Side-chain requirements of an antibody against a corrinoid protein domain

A helical surface that mixes methionines and glycines with charged and hydroxyl-bearing residues poses a double problem. A binder must cover the nonpolar stretches closely, yet it cannot strip water from the polar groups without offering them other partners. Here that surface belonged to the B12-binding N-terminal domain of monomethylamine corrinoid protein 1 from Methanosarcina mazei, and the binder was an antibody Fv. All structures and outcomes described here were computed, and none was measured.

Target sequence: MANQEIFDKLTNAIVTQDIAGCAKLTQEALDAGISPLDIITKGLSPGMKIIGDKFEAAEIFLPQIMMSGKAMSSAMEILTPELEKTKVEGE

Starting design: VH: QVQLVQSGAEVKKPGASVKVSCKAFGYIFEFFFMHWVRQAPGQGLEWVGWILPYFGVTNYAQKFQGRVTMTRDTSISTAYMELSRLRSDDTAVYYCARLPQYGQKFDIWGQGTMVTVSS VL: DIQMTQSPSSVSASVGDRVTIACRASESVSNELNWYQQRPGKAPQLLIYAGSKLQSGVPSRFSGSGSGTDFTLTINSLQPEDFATYYCQQSYELPITFGGGTKLEIK

Computed backbone of the complex, before any changes:
Amino acid sequence: MANQEIFDKLTNAIVTQDIAGCAKLTQEALDAGISPLDIITKGLSPGMKIIGDKFEAAEIFLPQIMMSGKAMSSAMEILTPELEKTKVEGE
Amino acid sequence: QVQLVQSGAEVKKPGASVKVSCKAFGYIFEFFFMHWVRQAPGQGLEWVGWILPYFGVTNYAQKFQGRVTMTRDTSISTAYMELSRLRSDDTAVYYCARLPQYGQKFDIWGQGTMVTVSS
Amino acid sequence: DIQMTQSPSSVSASVGDRVTIACRASESVSNELNWYQQRPGKAPQLLIYAGSKLQSGVPSRFSGSGSGTDFTLTINSLQPEDFATYYCQQSYELPITFGGGTKLEIK
Repeated sequence: MANQEIFDKLTNAIVTQDIAGCAKLTQEALDAGISPLDIITKGLSPGMKIIGDKFEAAEIFLPQIMMSGKAMSSAMEILTPELEKTKVEGE
Repeated sequence: QVQLVQSGAEVKKPGASVKVSCKAFGYIFEFFFMHWVRQAPGQGLEWVGWILPYFGVTNYAQKFQGRVTMTRDTSISTAYMELSRLRSDDTAVYYCARLPQYGQKFDIWGQGTMVTVSS
Repeated sequence: DIQMTQSPSSVSASVGDRVTIACRASESVSNELNWYQQRPGKAPQLLIYAGSKLQSGVPSRFSGSGSGTDFTLTINSLQPEDFATYYCQQSYELPITFGGGTKLEIK
């Protein structure tokens, strides 16, 4: 799977509040050899940016922010151990 | 080593404010909800509210609405809870905590901050 | 708000006993129910999440069951370190709410 396609799917999972899908896609990205940092910066964070912009524009409210936050934190629970490995190796 | 380290005990008079800090170590602070939970002496656990540090968005229990403000400084991985117009029944240990949410199993509690409100 | 009712409020038991603690939600919380152990002077520690899943490092003598409104924490073959206060907590909807606690004391 092309990395950009995976990143777009991760972004969309955050934007659509797909908590389980976000976690699944995060694991799939790791299994495909994509670095935890790239998963965060190219897939997940852009989704959080979109959600933040929509909140500022009053297009969404607290429930959507909360659910997107839950999707992000679910992905980060998977990524945190992997970041520790990358941090040691990537001195 | 994931941990939460809170500021020290406080003694306040009624009507004052208190600001408790909670510094996170060992994880990416901004991407996880930070909850505040208090426990009065000999009593149970009471949820005060949460902040999602990435956005700075908060939700407070109705009991504390208008008296509590939760903030953060992501540059030092630190969350804050400020409680104003203190009264004697605010005497409690205040915990910051990363609680399990939807499918997640990871929890971490700070050591607690005793806030004593007495005249 | 979803009210969480724990029973009993206290129980006296001996090492080796089996103890059950009940938690009832005023409305369904699906499986979004956690159980914590709190020893005197310490912060709570997670035992069970998602109603029945055992947290890493928690002994297998602890188990959780239930869904919806009725949940049970069971401790088989009590050990000296299990004498503590236990809380249930729902995370299904805001505000987050805890049960009143169950103090487990040595007989």

Antibody residues carry the prefix H: or L: for the heavy or light chain, and target residues have no prefix. Numbering runs sequentially along each chain. Each mutant was compared with the baseline, meaning the best design up to that point.

In the starting model, the heavy chain supplied nearly the whole interface. CDR-H1 lay along the helix running through M66, M72 and M76, CDR-H2 covered the patch around M48, F55 and I65, and CDR-H3 faced the polar residues K70, S73, S74 and E77.

1. The mutation H:V57K, in CDR-H2, lowered predicted affinity. Valine had rested against the target's F55 and I65, a nonpolar setting suited to a short, branched side chain. The mutant could not be placed reliably on the target, so its contacts were unknown, but bringing a charge into that patch was a plausible cost.

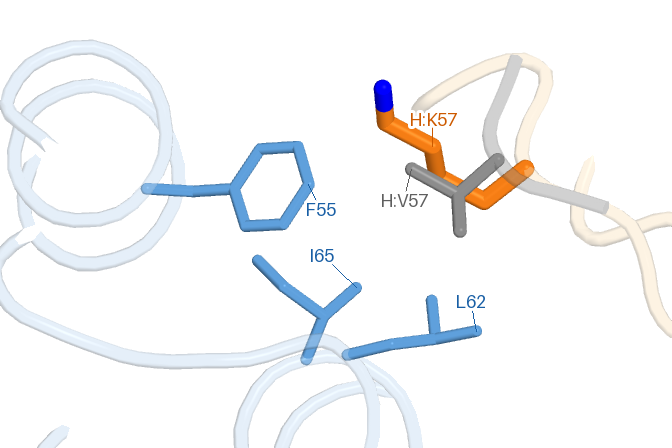
H:V57K is shown with the old side chain in gray, the new one in orange, and target residues F55, L62 and I65 in blue. The close-ups each come from a single predicted structure, whose polar contacts are dashed; the text goes by what most predictions agree on, which may be fewer bonds.

2. H:Y102W, in CDR-H3, was inferior by the score. The tyrosine had only grazed I19, and the tryptophan mutant gave no dependable model of the complex. The larger ring may have been hard to accommodate, although so faint a contact did not explain the result. The starting design remained the baseline.

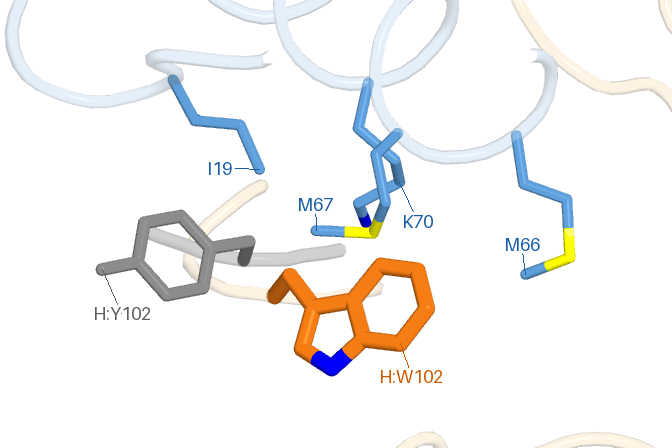
H:Y102W is shown with target residues I19, M66, M67 and K70.

3. With H:F106T, also in CDR-H3, predicted affinity was far higher. Phenylalanine had hydrogen-bonded to E77 through its backbone alone, whereas threonine offered its hydroxyl. H:R98 also formed a salt bridge with E77, while the backbone bond from H:K105 to that glutamate and the contact of H:F31 with I40 disappeared. Exchanging a bulky ring for a small polar group probably let better partners gather around the carboxylate. This mutant became the baseline.

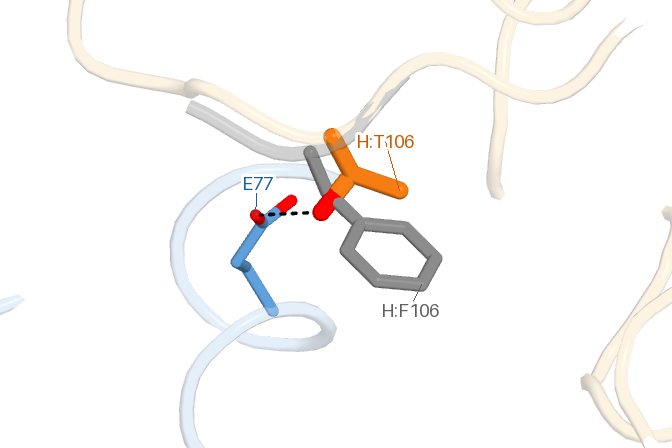
H:F106T is shown beside target residue E77.

4. H:F31L, in CDR-H1, gave a much lower predicted affinity than the new baseline. The phenylalanine had lain against M72 and M76, whose flexible, sulfur-containing side chains are good partners for aromatic rings. No trustworthy binding geometry emerged for the mutant. Leucine kept the position nonpolar, so the loss suggested that the size or flat face of the ring mattered.

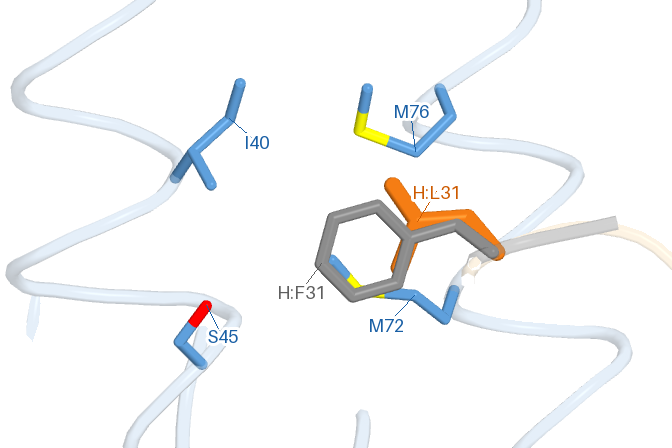
H:F31L is overlaid on the earlier design's pose, with target residues I40, S45, M72 and M76.

5. By the score, H:F33S was far inferior. This CDR-H1 ring had spanned M66, G69 and K70, but serine kept no consistent hold on the target. H:Q104 also lost its packing against S73, although H:F31 regained I40. Serine was presumably too short and too polar to cover the stretch of helix that the ring had occupied.

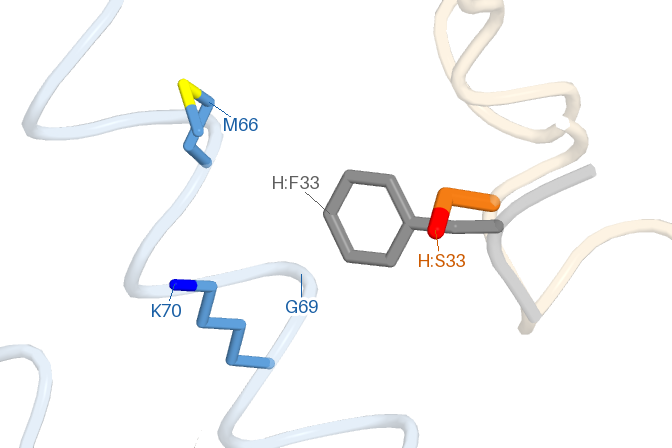
H:F33S is shown with target residues M66, G69 and K70.

6. Predicted affinity rose with H:L52Y in CDR-H2. Leucine had scarcely reached I65 and G69; tyrosine packed against M48 and G69 and hydrogen-bonded to the G69 backbone. Glycine leaves the main chain of a helix accessible, which probably suited a long ring tipped with a hydroxyl. Nearby, H:F31 gained a backbone hydrogen bond to S73, H:Q104 lost its bond to that serine, and H:F33 lost contact with G69. The baseline now carried H:L52Y/H:F106T.

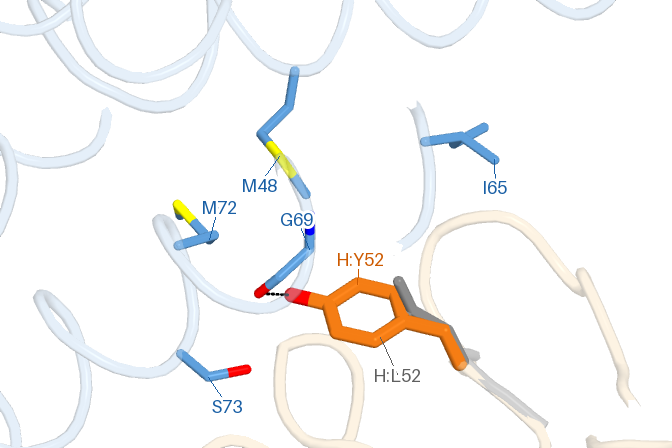
H:L52Y is shown among target residues M48, I65, G69, M72 and S73.

7. H:F32E, in CDR-H1, sharply lowered predicted affinity. Phenylalanine had covered S73, M76 and E77, while glutamate contacted only S73, to which it made a hydrogen bond. The bonds from H:F31 to S73 and from H:Y52 to G69 were lost, and H:F33 returned to G69. One new hydrogen bond apparently could not repay these losses, and a negative charge near E77 may have added repulsion.

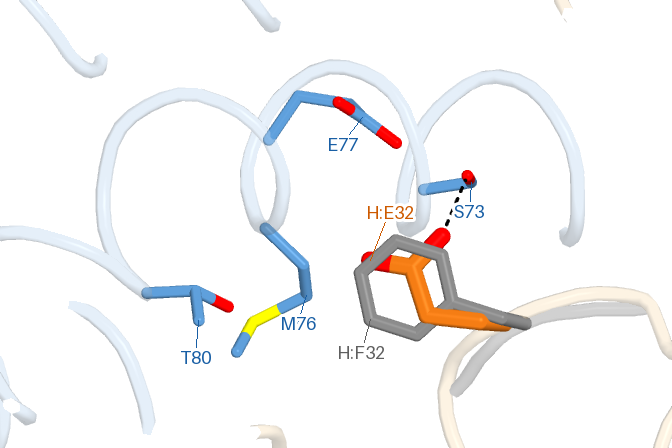
H:F32E is shown with target residues S73, M76, E77 and T80.

8. The CDR-H3 mutant H:Q101P scored far below the baseline. Glutamine had packed against K70 and hydrogen-bonded to its backbone, whereas proline made no lasting target contact. Again H:Y52 lost its bond to G69 as H:F33 regained contact there. Proline cannot donate a hydrogen bond, and its ring may also have restricted the loop to a less suitable shape.

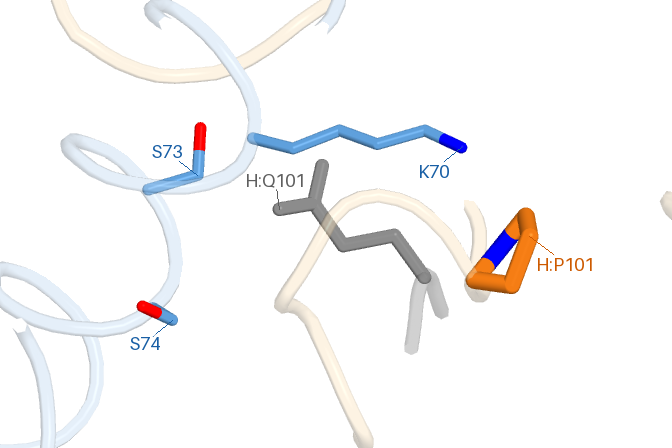
H:Q101P is shown with target residues K70, S73 and S74.

9. A large drop in predicted affinity followed H:F55S. In the baseline, this CDR-H2 phenylalanine sat among M48, I51, G52 and I65, where the glycine left room for a ring between larger nonpolar neighbours. The mutant's placement was too uncertain to assign contacts. Serine most likely left this hydrophobic patch unfilled.

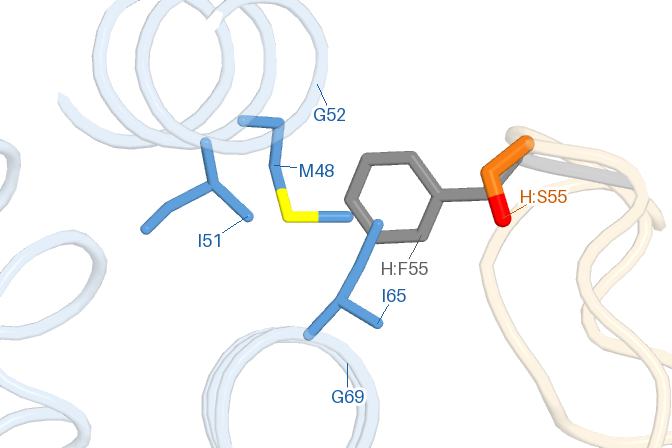
H:F55S is overlaid on the earlier design's pose, with target residues M48, I51, G52, I65 and G69.

10. H:F32H proved inferior by the score. Histidine preserved the packing against S73 and M76 but not that against E77. The penalty was smaller than for glutamate at the same position, consistent with a site that rewarded ring coverage: the smaller, more polar imidazole seemed to replace only part of the phenyl surface.

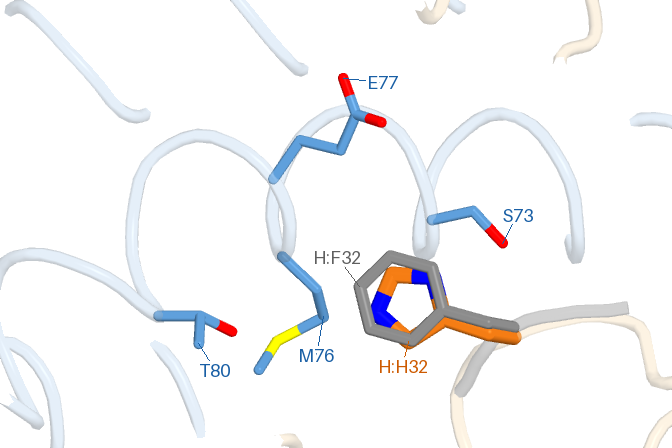
H:F32H is shown with target residues S73, M76, E77 and T80.

11. For H:T106S, predicted affinity was lower. The baseline threonine bonded to E77 through both backbone and side chain, but serine made only marginal contact, and H:N59 lost its packing against L62. A hydroxyl alone was evidently insufficient. The methyl group of threonine may have helped to hold the hydroxyl in a bonding orientation.

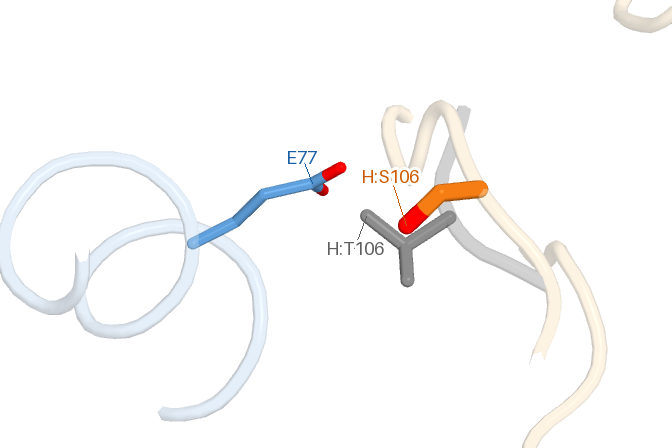
H:T106S is shown beside target residue E77.

12. The shortening mutation H:V57A reduced predicted affinity. Where valine had fitted against the target's F55 and I65, alanine merely brushed L62 and I65. H:F33 regained G69, without offsetting the loss. Together with the lysine mutant, this suggested that the position needed a nonpolar side chain large enough to reach the surface.

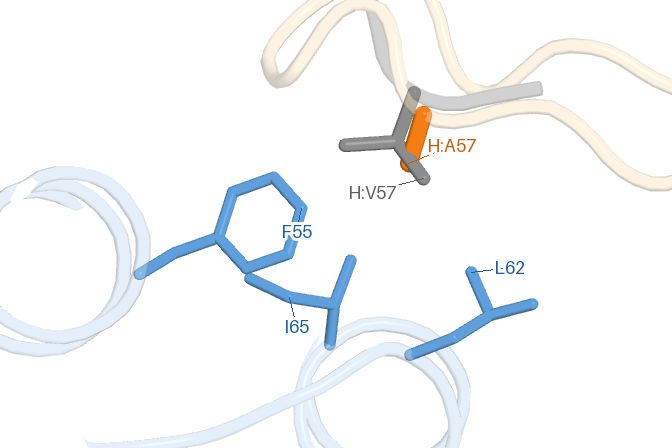
H:V57A is shown with target residues F55, L62 and I65.

13. H:T106I was greatly inferior to the baseline by the score. Isoleucine is branched like threonine but has no hydroxyl, and it hardly touched E77. Both hydrogen bonds vanished, as did the H:R98 salt bridge; a new bond from H:Y102 to K70 and contact between H:F33 and G69 did not compensate. The salt bridge was thus absent with both phenylalanine and isoleucine, implying that it depended on a small polar neighbour.

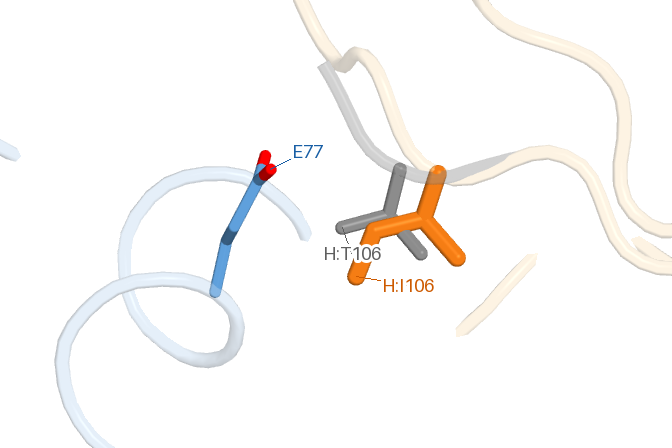
H:T106I is shown beside target residue E77.

14. Predicted affinity fell with H:Q101V. Like proline, valine gave up glutamine's packing and hydrogen bond at K70 and found no stable replacement. The bond from H:Y52 to G69 disappeared, along with the contacts of H:F32 with S73 and H:W50 with L62. In their place, H:F33 met G69, H:V57 met L62 and H:Y102 met M66. Both mutations at this position pointed to a need for the reach and amide group of glutamine.

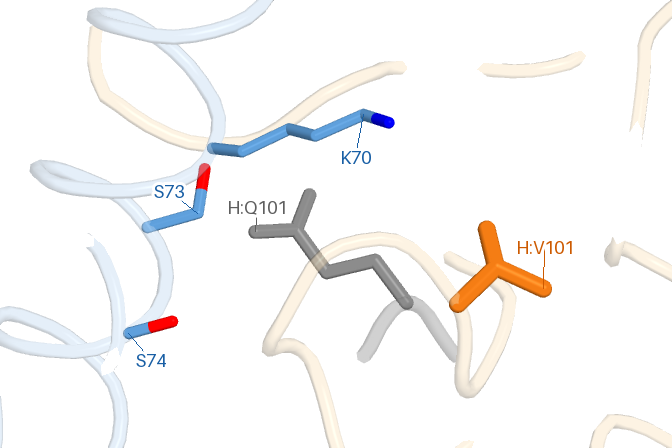
H:Q101V is shown with target residues K70, S73 and S74.

15. L:L94D, in CDR-L3, was superior by the score. Leucine had packed against M66, whereas aspartate only skimmed it, and no new interaction appeared elsewhere. The contacts therefore did not explain the gain. A carboxylate may have been better solvated at this position, but that remained conjecture. The mutation was retained.

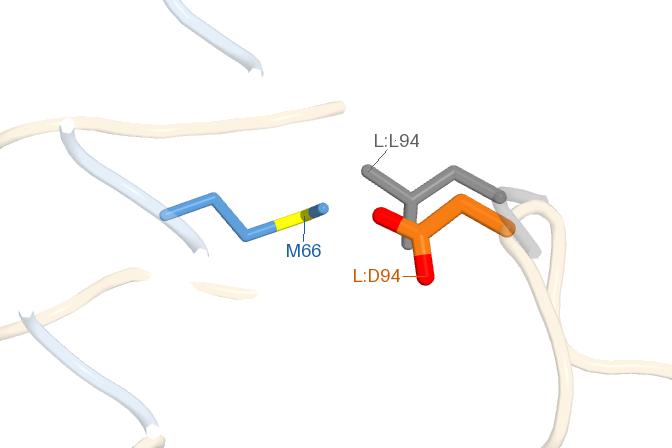
L:L94D is shown beside target residue M66.

The highest-ranked design in the series was H:L52Y/H:F106T/L:L94D. Its predicted affinity was far higher than that of the starting design, and its interface was modelled with confidence.

Final design: VH: QVQLVQSGAEVKKPGASVKVSCKAFGYIFEFFFMHWVRQAPGQGLEWVGWIYPYFGVTNYAQKFQGRVTMTRDTSISTAYMELSRLRSDDTAVYYCARLPQYGQKTDIWGQGTMVTVSS VL: DIQMTQSPSSVSASVGDRVTIACRASESVSNELNWYQQRPGKAPQLLIYAGSKLQSGVPSRFSGSGSGTDFTLTINSLQPEDFATYYCQQSYEDPITFGGGTKLEIK

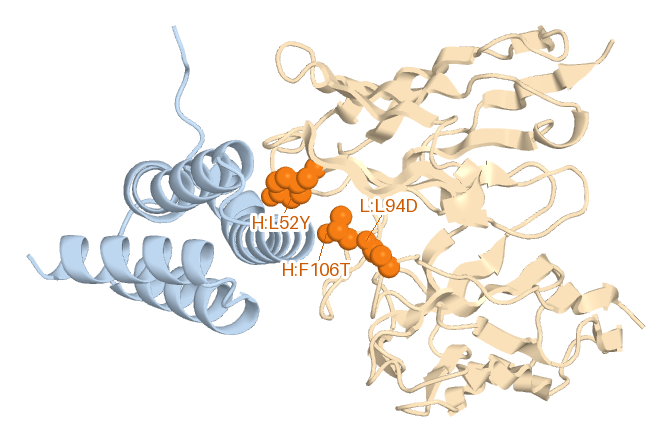
The whole final complex is shown with the target in pale blue, the binder in pale orange, and the side chains that differ from the start as orange spheres.

Overall, the predictions favored a binder that covered the target's methionines and glycines with aromatic rings. Phenylalanine was preferred at H:31 against M72 and M76, at H:32 across S73, M76 and E77, at H:33 against M66 and K70, and at H:55 over the patch around G52. Tyrosine at H:52 combined packing with a hydrogen bond to the G69 backbone, and valine at H:57 supplied compact nonpolar bulk against the target's F55 and I65.

On the polar side, the predictions favored threonine at H:106, which engaged E77 together with H:R98. Glutamine was preferred at H:101, although its K70 contact was not among the steady contacts of the final model, and aspartate outranked leucine at L:94 for no clear structural reason. The changes to avoid were shrinking the interface phenylalanines, placing a charge at H:32 or H:57, trimming H:V57 or H:T106, enlarging H:Y102 to tryptophan, and putting nonpolar side chains at H:101 or H:106.